Designing a minibinder against a Stage 0 sporulation protein A homolog

The target was a homolog of Stage 0 sporulation protein A, possibly just one domain of it. Its site combined a helical face with a neighbouring loop, and the binder was a 70-residue miniprotein with two helices.

Target sequence: MTEIKFNVLIAEDEENIGNFISAILKTNGYKPIIATTGNQAIQCAESYCPDVILLDLGLPDMDGIDVISEIRKWAVTPIIVISARNRESEKVKALDAGADDYITKPFGNQELLARIRTALRHRRQPMGAETKTPMYHAGQLKIDFDKRRVFLGEEEIRLTQIEYKLVSLLAENAGKVITYESIIKDIWGPHADTNNRILRVNMANIRRKIEKNPAVPKYVFTEVGVGYRMLENELNS

Starting binder: QEEREERREERREEFFERFRRDFKEFIELLRKFGGDDEEEIKKAVKGFIAWMSYLVKEFLEEEKEIEEEE

Here is the predicted structure of the unmutated complex.
């Protein structure tokens, strides 16, 4: 068996925490690289060309947001931000700066590994959809992007124009968190009021139409204080 | 007051379940190291201890925040 391991850069200033994360990754078929400062993280990103970057925002020498910005000047490498509890504004800023996802510590091993797999899957260029009829399929939910039709099982679901734009935006980025502000600007324009009320009303209407129980969603998840996430597209894996 | 004590007991049990699960997962992780990986095992153990200390710290801070809310 020829095994090509994905490189995962871990930017974490606490050596023992970095060693723990490294052990999780190593024993699950990844090659970890540890950086203990923001500057070292940028240097390691350049030198090792990692396939995924895990970035703790609490680095001693620089703002983690600036680390993201520096890397995004030249790379599209997936960045998963490691954040402390109750730091929603920090998570939003990181995503807006170009991070692909976040994870809240303390986290479980399975959660970390799942987010890494998602990041690696989304590394591919989405332009492939432009050369084929794009579809979304997860459980009973199906979306035909070319015909703008949404089905739950065999039943076609009628959405307003705004509801369809919201569902298709999330589905095209399935597995990724899209921030409230990013959604609002994409759907209602760059000058739209960033008050989340109109977004919440439309998302509630969507859930009533596509979720068996809107209070316990299976397709559209709220990342509280951050944004929304759609269940991963079965056709992409 | 009774409702508050029930929530405290529930959180404590959830913490123990989390601790037990993390410990079991760590033991399984250690079994993946070979017999010649002594230094790697030592680093992993030190890392796990630090991680569990962080988990305890977060649990205690959460308990303090709830008590302050009254």
């Amino acid at each position: 068996m020829t095994e090509i391991k994905f490189n995962v850069l871990i930017a974490e200033d606490e050596e023992n925490i970095g060693n723990f994360i490294s052990a999780i990754l190593k024993t699950n078929g990844y090659k970890p690289i540890i950086a203990t400062t923001g500057n070292q993280a940028i240097q390691c990103a350049e030198s090792y060309c990692p396939d995924v970057i895990l970035l703790d925002l609490g680095l001693p020498d620089m703002d983690g947001i600036d680390v993201i910005s520096e890397i995004r000047k030249w790379a599209v490498t997936p960045i998963i931000v490691i954040s402390a509890r109750n730091r929603e504004s920090e998570k939003v800023k990181a995503l807006d700066a170009g991070a692909d996802d976040y994870i809240t510590k303390p986290f479980g091993n399975q959660e970390l590994l799942a987010r890494i797999r998602t990041a690696l899957r989304h590394r591919r260029q989405p332009m492939g959809a432009e050369t084929k009829t794009p579809m979304y399929h997860a459980g009973q939910l199906k979306i035909d992007f070319d015909k703008r039709r949404v089905f739950l099982g065999e039943e076609e679901i009628r959405l307003t124009q705004i509801e369809y734009k919201l569902v298709s935006l999330l589905a095209e980025n399935a597995g990724k968190v899209i921030t409230y502000e990013s959604i609002i600007k994409d759907i209602w324009g760059p000058h739209a009021d960033t008050n989340n009320r109109i977004l919440r009303v439309n998302m509630a209407n969507i859930r009533r139409k596509i979720e068996k129980n809107p209070a316990v969603p299976k397709y559209v998840f709220t990342e509280v204080g951050v944004g929304y996430r759609m269940l991963e597209n079965e056709l992409n894996s | 007051q009774e409702e508050r004590e029930e929530r405290r007991e529930e959180r404590r049990e959830e913490f123990f379940e989390r601790f037990r699960r993390d410990f079991k997962e760590f033991i399984e992780l250690l079994r993946k190291f070979g017999g010649d990986d002594e230094e790697e095992i030592k680093k992993a153990v030190k890392g796990f201890i630090a991680w569990m200390s962080y988990l305890v710290k977060e649990f205690l801070e959460e308990e303090k925040e709830i008590e302050e809310e009254e």

On the target, the helical face ran from Asn16 to about Thr27, with Lys105 through Asn109 alongside and Arg85 at one edge. Nothing here was measured: the structures and all effects on binding were computed. Each mutant was built on and compared with the current lead, initially the starting binder. Mutated positions always belong to the binder.

The first mutant had isoleucine in place of Leu29 and Phe48, and alanine in place of Phe33. Leu29 had rested on the target's Ala23, Ile24 and Thr27, Phe48 on Phe20, and Phe33 on Thr27. The combination was predicted to weaken binding. Ile48 still met Phe20, but neither Ile29 nor Ala33 held on to Thr27, so thinner packing there may have been the cost.

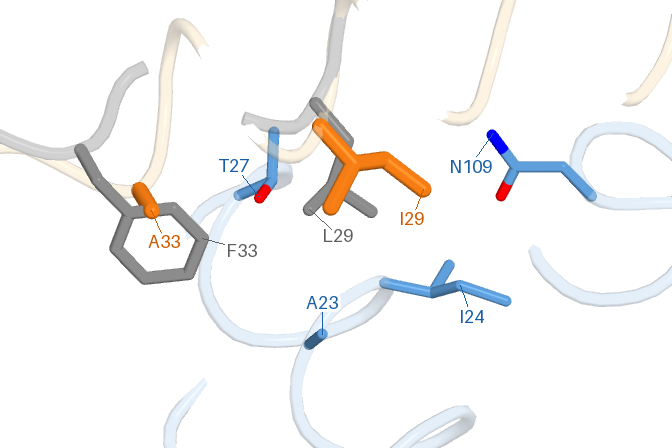
Isoleucine in place of Leu29 and alanine in place of Phe33 near Ala23, Ile24 and Thr27, with old side chains gray, new ones orange and target residues blue. The close-ups each come from a single predicted structure, whose polar contacts are dashed; only those that persist from model to model count as bonds in the text.

Next came aspartate in place of Glu40 and Glu62, with proline in place of Ala50. Glu40 had formed a salt bridge with the target's Lys26, Glu62 had grazed Arg85, and Ala50 had sat against Asn16. This was predicted to weaken binding severely, and no reliable bound arrangement emerged. Proline was the natural suspect, since it lacks the backbone NH that a helix needs.

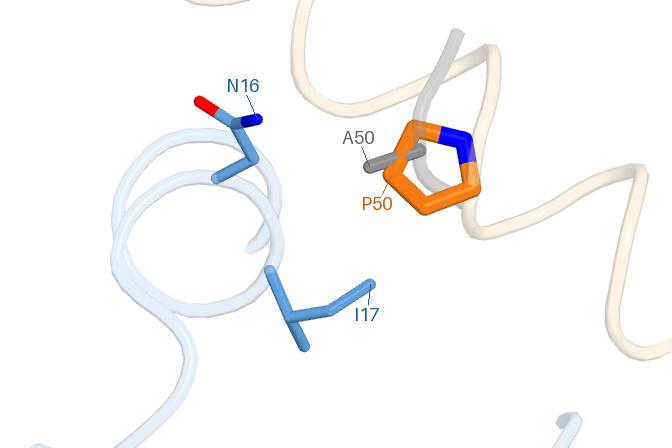
Proline in place of Ala50, beside the target's Asn16 and Ile17.

Another mutant used valine in place of Ala50 and isoleucine in place of Leu55 and Glu62. The old residues had touched the target's Asn16, Pro106 and, faintly, Arg85, respectively. Binding was predicted to weaken. Contacts did not explain this: Val50 added Ile17, Ile55 kept Pro106, Ile62 leaned on Arg85, and the binder's Tyr54 gained a hydrogen bond to Glu14. The new side chains were all beta-branched, which may have suited the helix poorly.

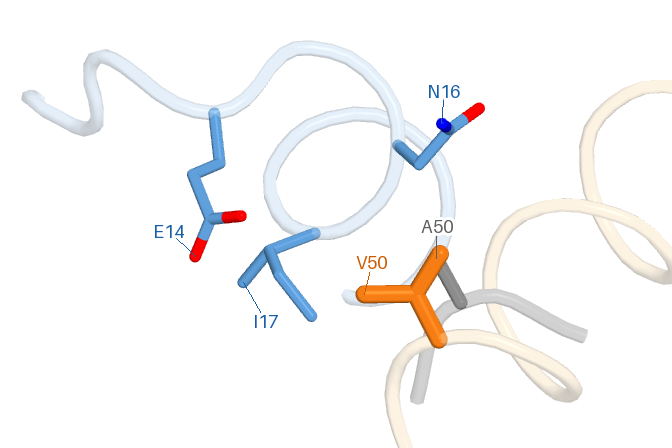
Valine in place of Ala50, with the target's Glu14, Asn16 and Ile17.

Glutamate in place of Trp51 was paired with lysine in place of Glu61. The tryptophan had lain across the target's Ile17, Phe20, Pro106 and Phe107, while Glu61 had only brushed Arg85. The pair was predicted to weaken binding drastically, leaving no trustworthy complex. Most likely, a carboxylate could not replace a large ring on that hydrophobic patch.

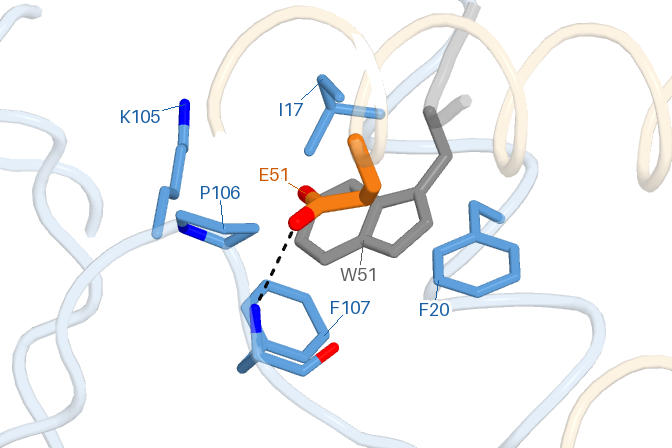
Glutamate in place of Trp51, facing the target's Ile17, Phe20, Pro106 and Phe107.

Serine in place of Trp51 and Lys46 then came with histidine in place of Glu25. Besides the tryptophan's patch, this involved Lys46's glancing contact with the target's Asn16 and Glu25's hydrogen bond to Asn109. These mutations were predicted to weaken binding sharply, and the binder could not be placed with confidence. Losing the ring was again a plausible cause.

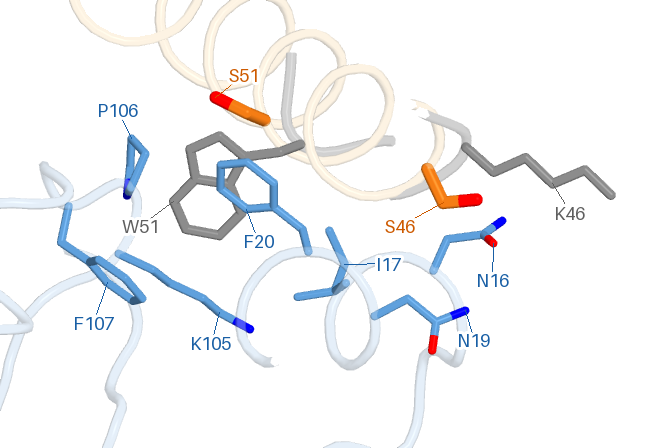
Serine in place of Trp51 and Lys46, overlaid on the earlier design's pose near the target's Asn16, Ile17, Phe20 and Pro106.

The following mutant had isoleucine in place of Leu29 and Glu58, and arginine in place of Lys43. Leu29 had covered the target's Ala23, Ile24 and Thr27, Glu58 had paired with Arg85 and touched Pro106, and Lys43 had met Asn19. Predicted binding stayed about the same, so the starting binder remained the current lead. Arg43 kept Asn19, while Ile29 lost Thr27 and Ile58 made only faint contact. The binder's Glu62 took over the salt bridge and Phe33 reached Ala23, perhaps compensating.

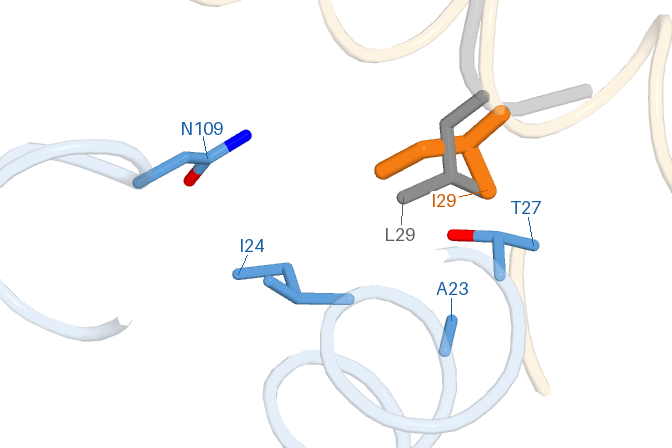
Isoleucine in place of Leu29, near the target's Ala23, Ile24 and Thr27.

Leucine in place of Lys32 was then combined with serine in place of Trp51. Lys32 had lain against the target's Thr27 and hydrogen-bonded to its backbone, and Trp51 had spanned the hydrophobic patch. A large weakening of binding was predicted. Ser51 touched only Phe20, Leu32 kept the packing without the hydrogen bond, and the binder's Glu65 lost its salt bridge to Arg85. Trp51 was never mutated alone, but the repeated pattern suggested that it was an anchor.

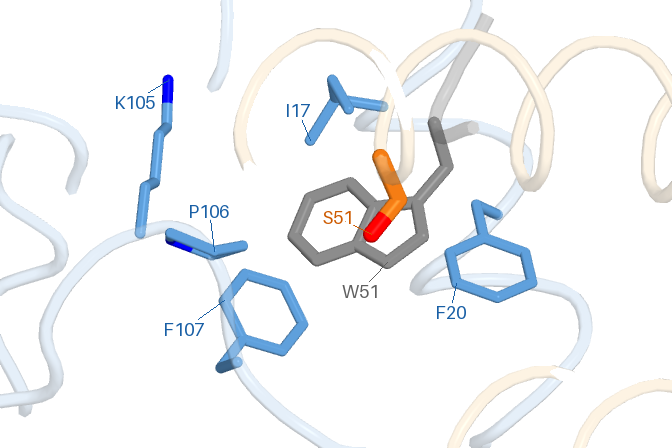
Serine in place of Trp51, with the target's Ile17, Phe20, Pro106 and Phe107.

Lysine in place of Phe26, valine in place of Lys32 and glutamate in place of Tyr54 came together. The old residues had contacted the target's Phe20, Thr27, and Lys105 with Pro106, respectively. The set was predicted to weaken binding greatly and gave no dependable binding geometry. Putting charges where aromatic rings had covered largely nonpolar surface probably did the damage.

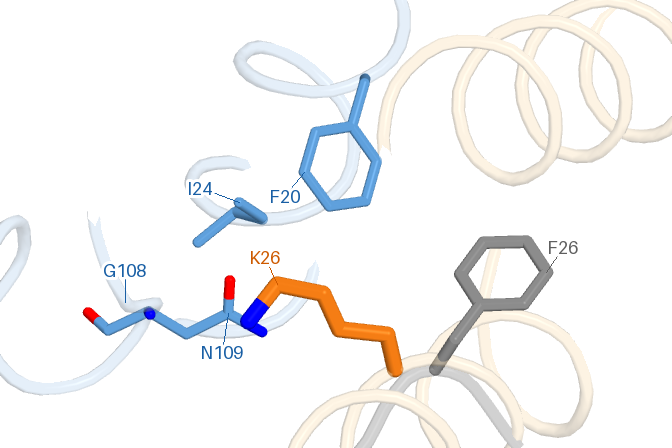
Lysine in place of Phe26, superposed on the earlier design's pose near the target's Phe20, Ile24 and Asn109.

Then came asparagine in place of Glu25 and Glu40, with tryptophan in place of Lys43. The glutamates had bonded to the target's Asn109 and Lys26, and the lysine had rested on Asn19. Binding was predicted to weaken steeply, with no credible docked structure. Shorter, neutral side chains may have lost those polar links, or the tryptophan may have crowded the target's helix.

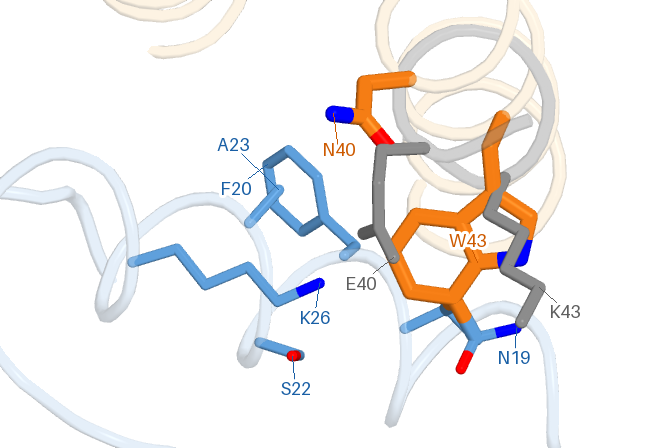
Tryptophan in place of Lys43 and asparagine in place of Glu40, near the target's Asn19, Ala23 and Lys26.

A further mutant carried tyrosine in place of Phe33, isoleucine in place of Phe48 and lysine in place of Glu65, whose target partners had been Thr27, Phe20 and Arg85. It was predicted to weaken binding. Tyr33 shifted to Ala23, Ile48 stayed on Phe20, Lys65 found no steady partner, and the binder's Lys32 lost its hydrogen bond. Like the first mutant, it changed both phenylalanines, hinting that at least one mattered, though the charge reversal could also have contributed.

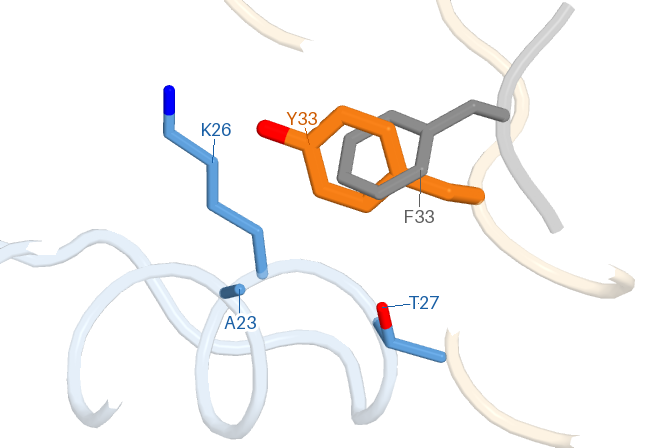
Tyrosine in place of Phe33, beside the target's Ala23, Lys26 and Thr27.

Phenylalanine in place of Asp22 was tried with methionine in place of Leu29. Asp22 had made no lasting target contact, whereas Leu29 had touched Ala23, Ile24 and Thr27. This was predicted to strengthen binding, and the mutant became the current lead. Phe22 settled on the target's Pro106, Phe107 and Gly108, and the longer, flexible Met29 added Phe20 to leucine's partners. The binder's Glu25 drew closer to Gly108 and Asn109, although Glu58 lost its salt bridge. Both mutations plausibly helped by burying more nonpolar surface, but their shares could not be separated.

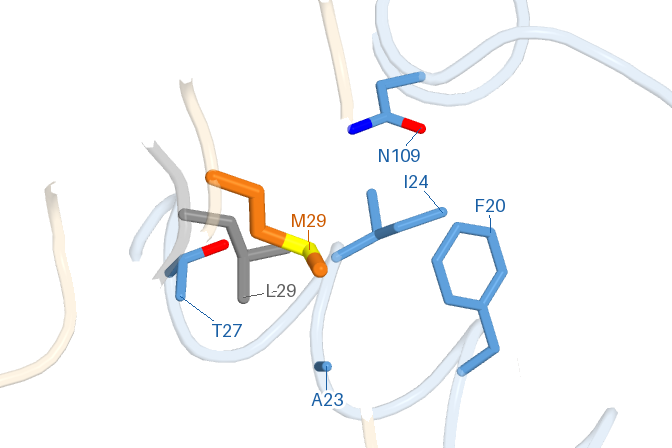
Methionine in place of Leu29, with the target's Phe20, Ala23, Ile24 and Thr27.

On that background came serine in place of Gln1, leucine in place of Tyr54 and glutamine in place of Glu62. Gln1 had no steady partner, Tyr54 had lain on the target's Lys105 and Pro106, and Glu62 had by then formed a salt bridge with Arg85. Binding was predicted to strengthen, making this the current lead. Leu54 kept tyrosine's partners and added Ile17, while the binder's Trp51 reached Ile21. Ser1 stayed free and Gln62 only skimmed Arg85, so a snugger fit around leucine seemed the likeliest explanation.

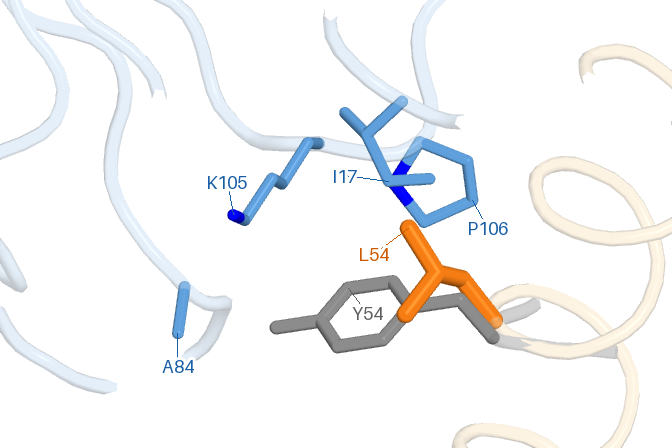
Leucine in place of Tyr54, near the target's Ile17, Lys105 and Pro106.

Glycine in place of Phe19 and glutamate in place of Lys42 altered positions with no steady target contact. They were predicted to leave binding essentially unchanged and were not kept. Neither new residue engaged the target, which probably explained the tolerance.

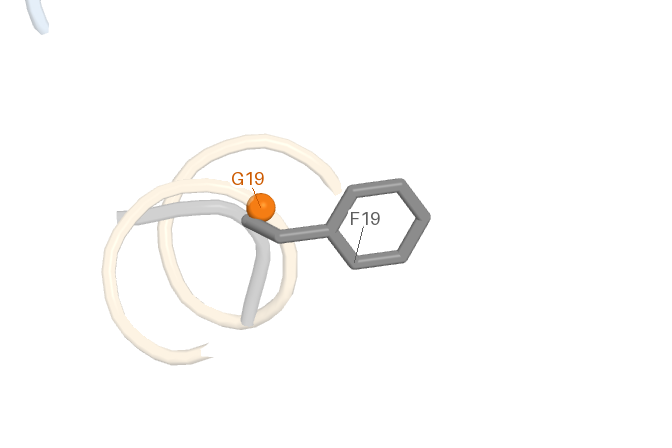
Glycine in place of Phe19, with no target residue close enough to be drawn.

Tyrosine in place of Arg18 came with leucine in place of Glu58. Arg18 had hydrogen-bonded to the backbone of the target's Pro106, despite lying near the like-charged Arg85, and Glu58 had regained its salt bridge to Arg85. The mutations were predicted to weaken binding. Tyr18 made no steady contact and Leu58 scarcely reached Arg85. The binder's Trp51 also lost Ile21 and Leu54 lost Ile17, suggesting that the central packing had loosened.

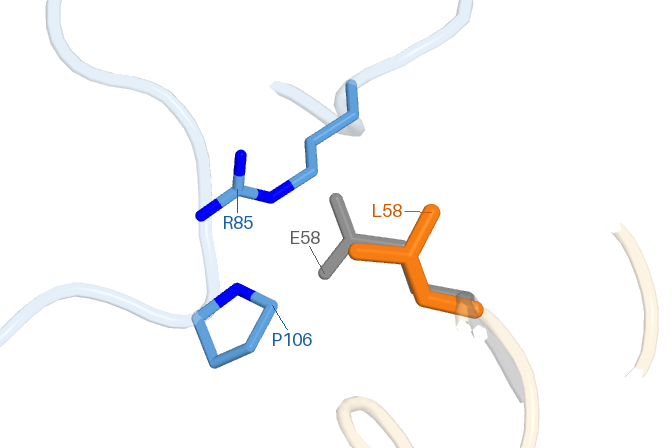
Leucine in place of Glu58, beside the target's Arg85 and Pro106.

Glycine in place of Ser53 was combined with serine in place of Glu58. Ser53 had no regular partner, while Glu58 had packed and paired with the target's Arg85. Predicted binding hardly moved, and the current lead stood. Neither new residue held a target contact, so this salt bridge appeared dispensable. That made the Arg18 mutation the likelier cause of the preceding loss.

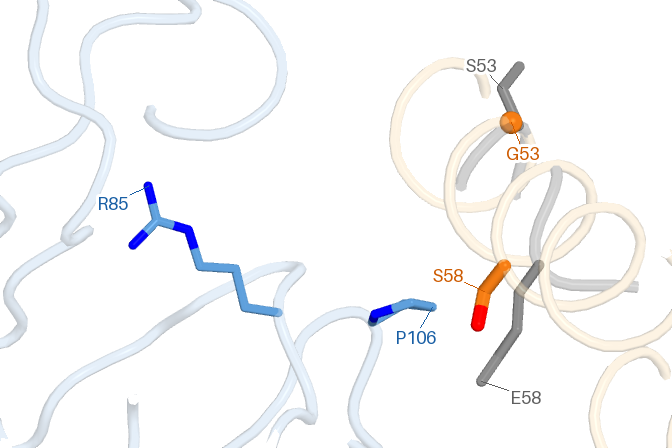
Serine in place of Glu58 and glycine in place of Ser53, with the target's Arg85 and Pro106.

The best design overall carried Ser1, Phe22, Met29, Leu54 and Gln62. It was predicted to bind far more strongly than the starting binder, with a confidently modelled interface.

Final binder: SEEREERREERREEFFERFRRFFKEFIEMLRKFGGDDEEEIKKAVKGFIAWMSLLVKEFLEQEKEIEEEE

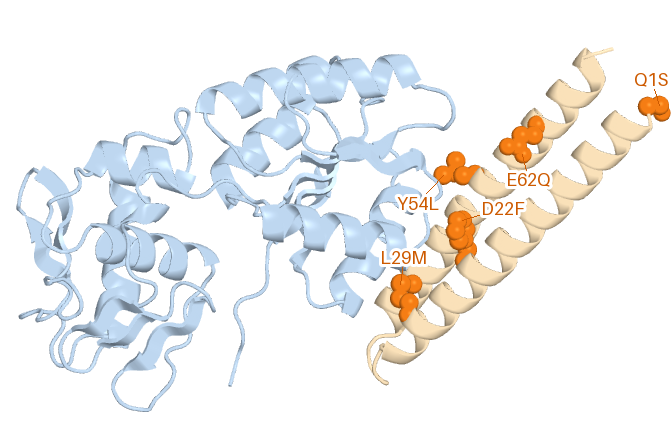
The final complex, with the target pale blue, the binder pale orange and side chains that differ from the start as orange spheres.

For this target, the predictions favored continuous hydrophobic cover from Ile17, Phe20 and Ile24 across to Pro106 and Phe107. On the binder, that meant tryptophan at 51, phenylalanine at 22, flexible methionine at 29 and leucine at 54, supported by Leu55 and phenylalanines at 26, 33 and 48. Around the rim, they favored keeping long polar side chains: Arg18, Glu25 and Lys32 for hydrogen bonds to the target's backbone, and Glu40 for its Lys26. Individual salt bridges to the target's Arg85 seemed to matter less.

Although mutations always came in groups, the predictions argued against small or charged residues at binder position 51, charges at 26 and 54, and proline or clustered beta-branched residues in the second helix.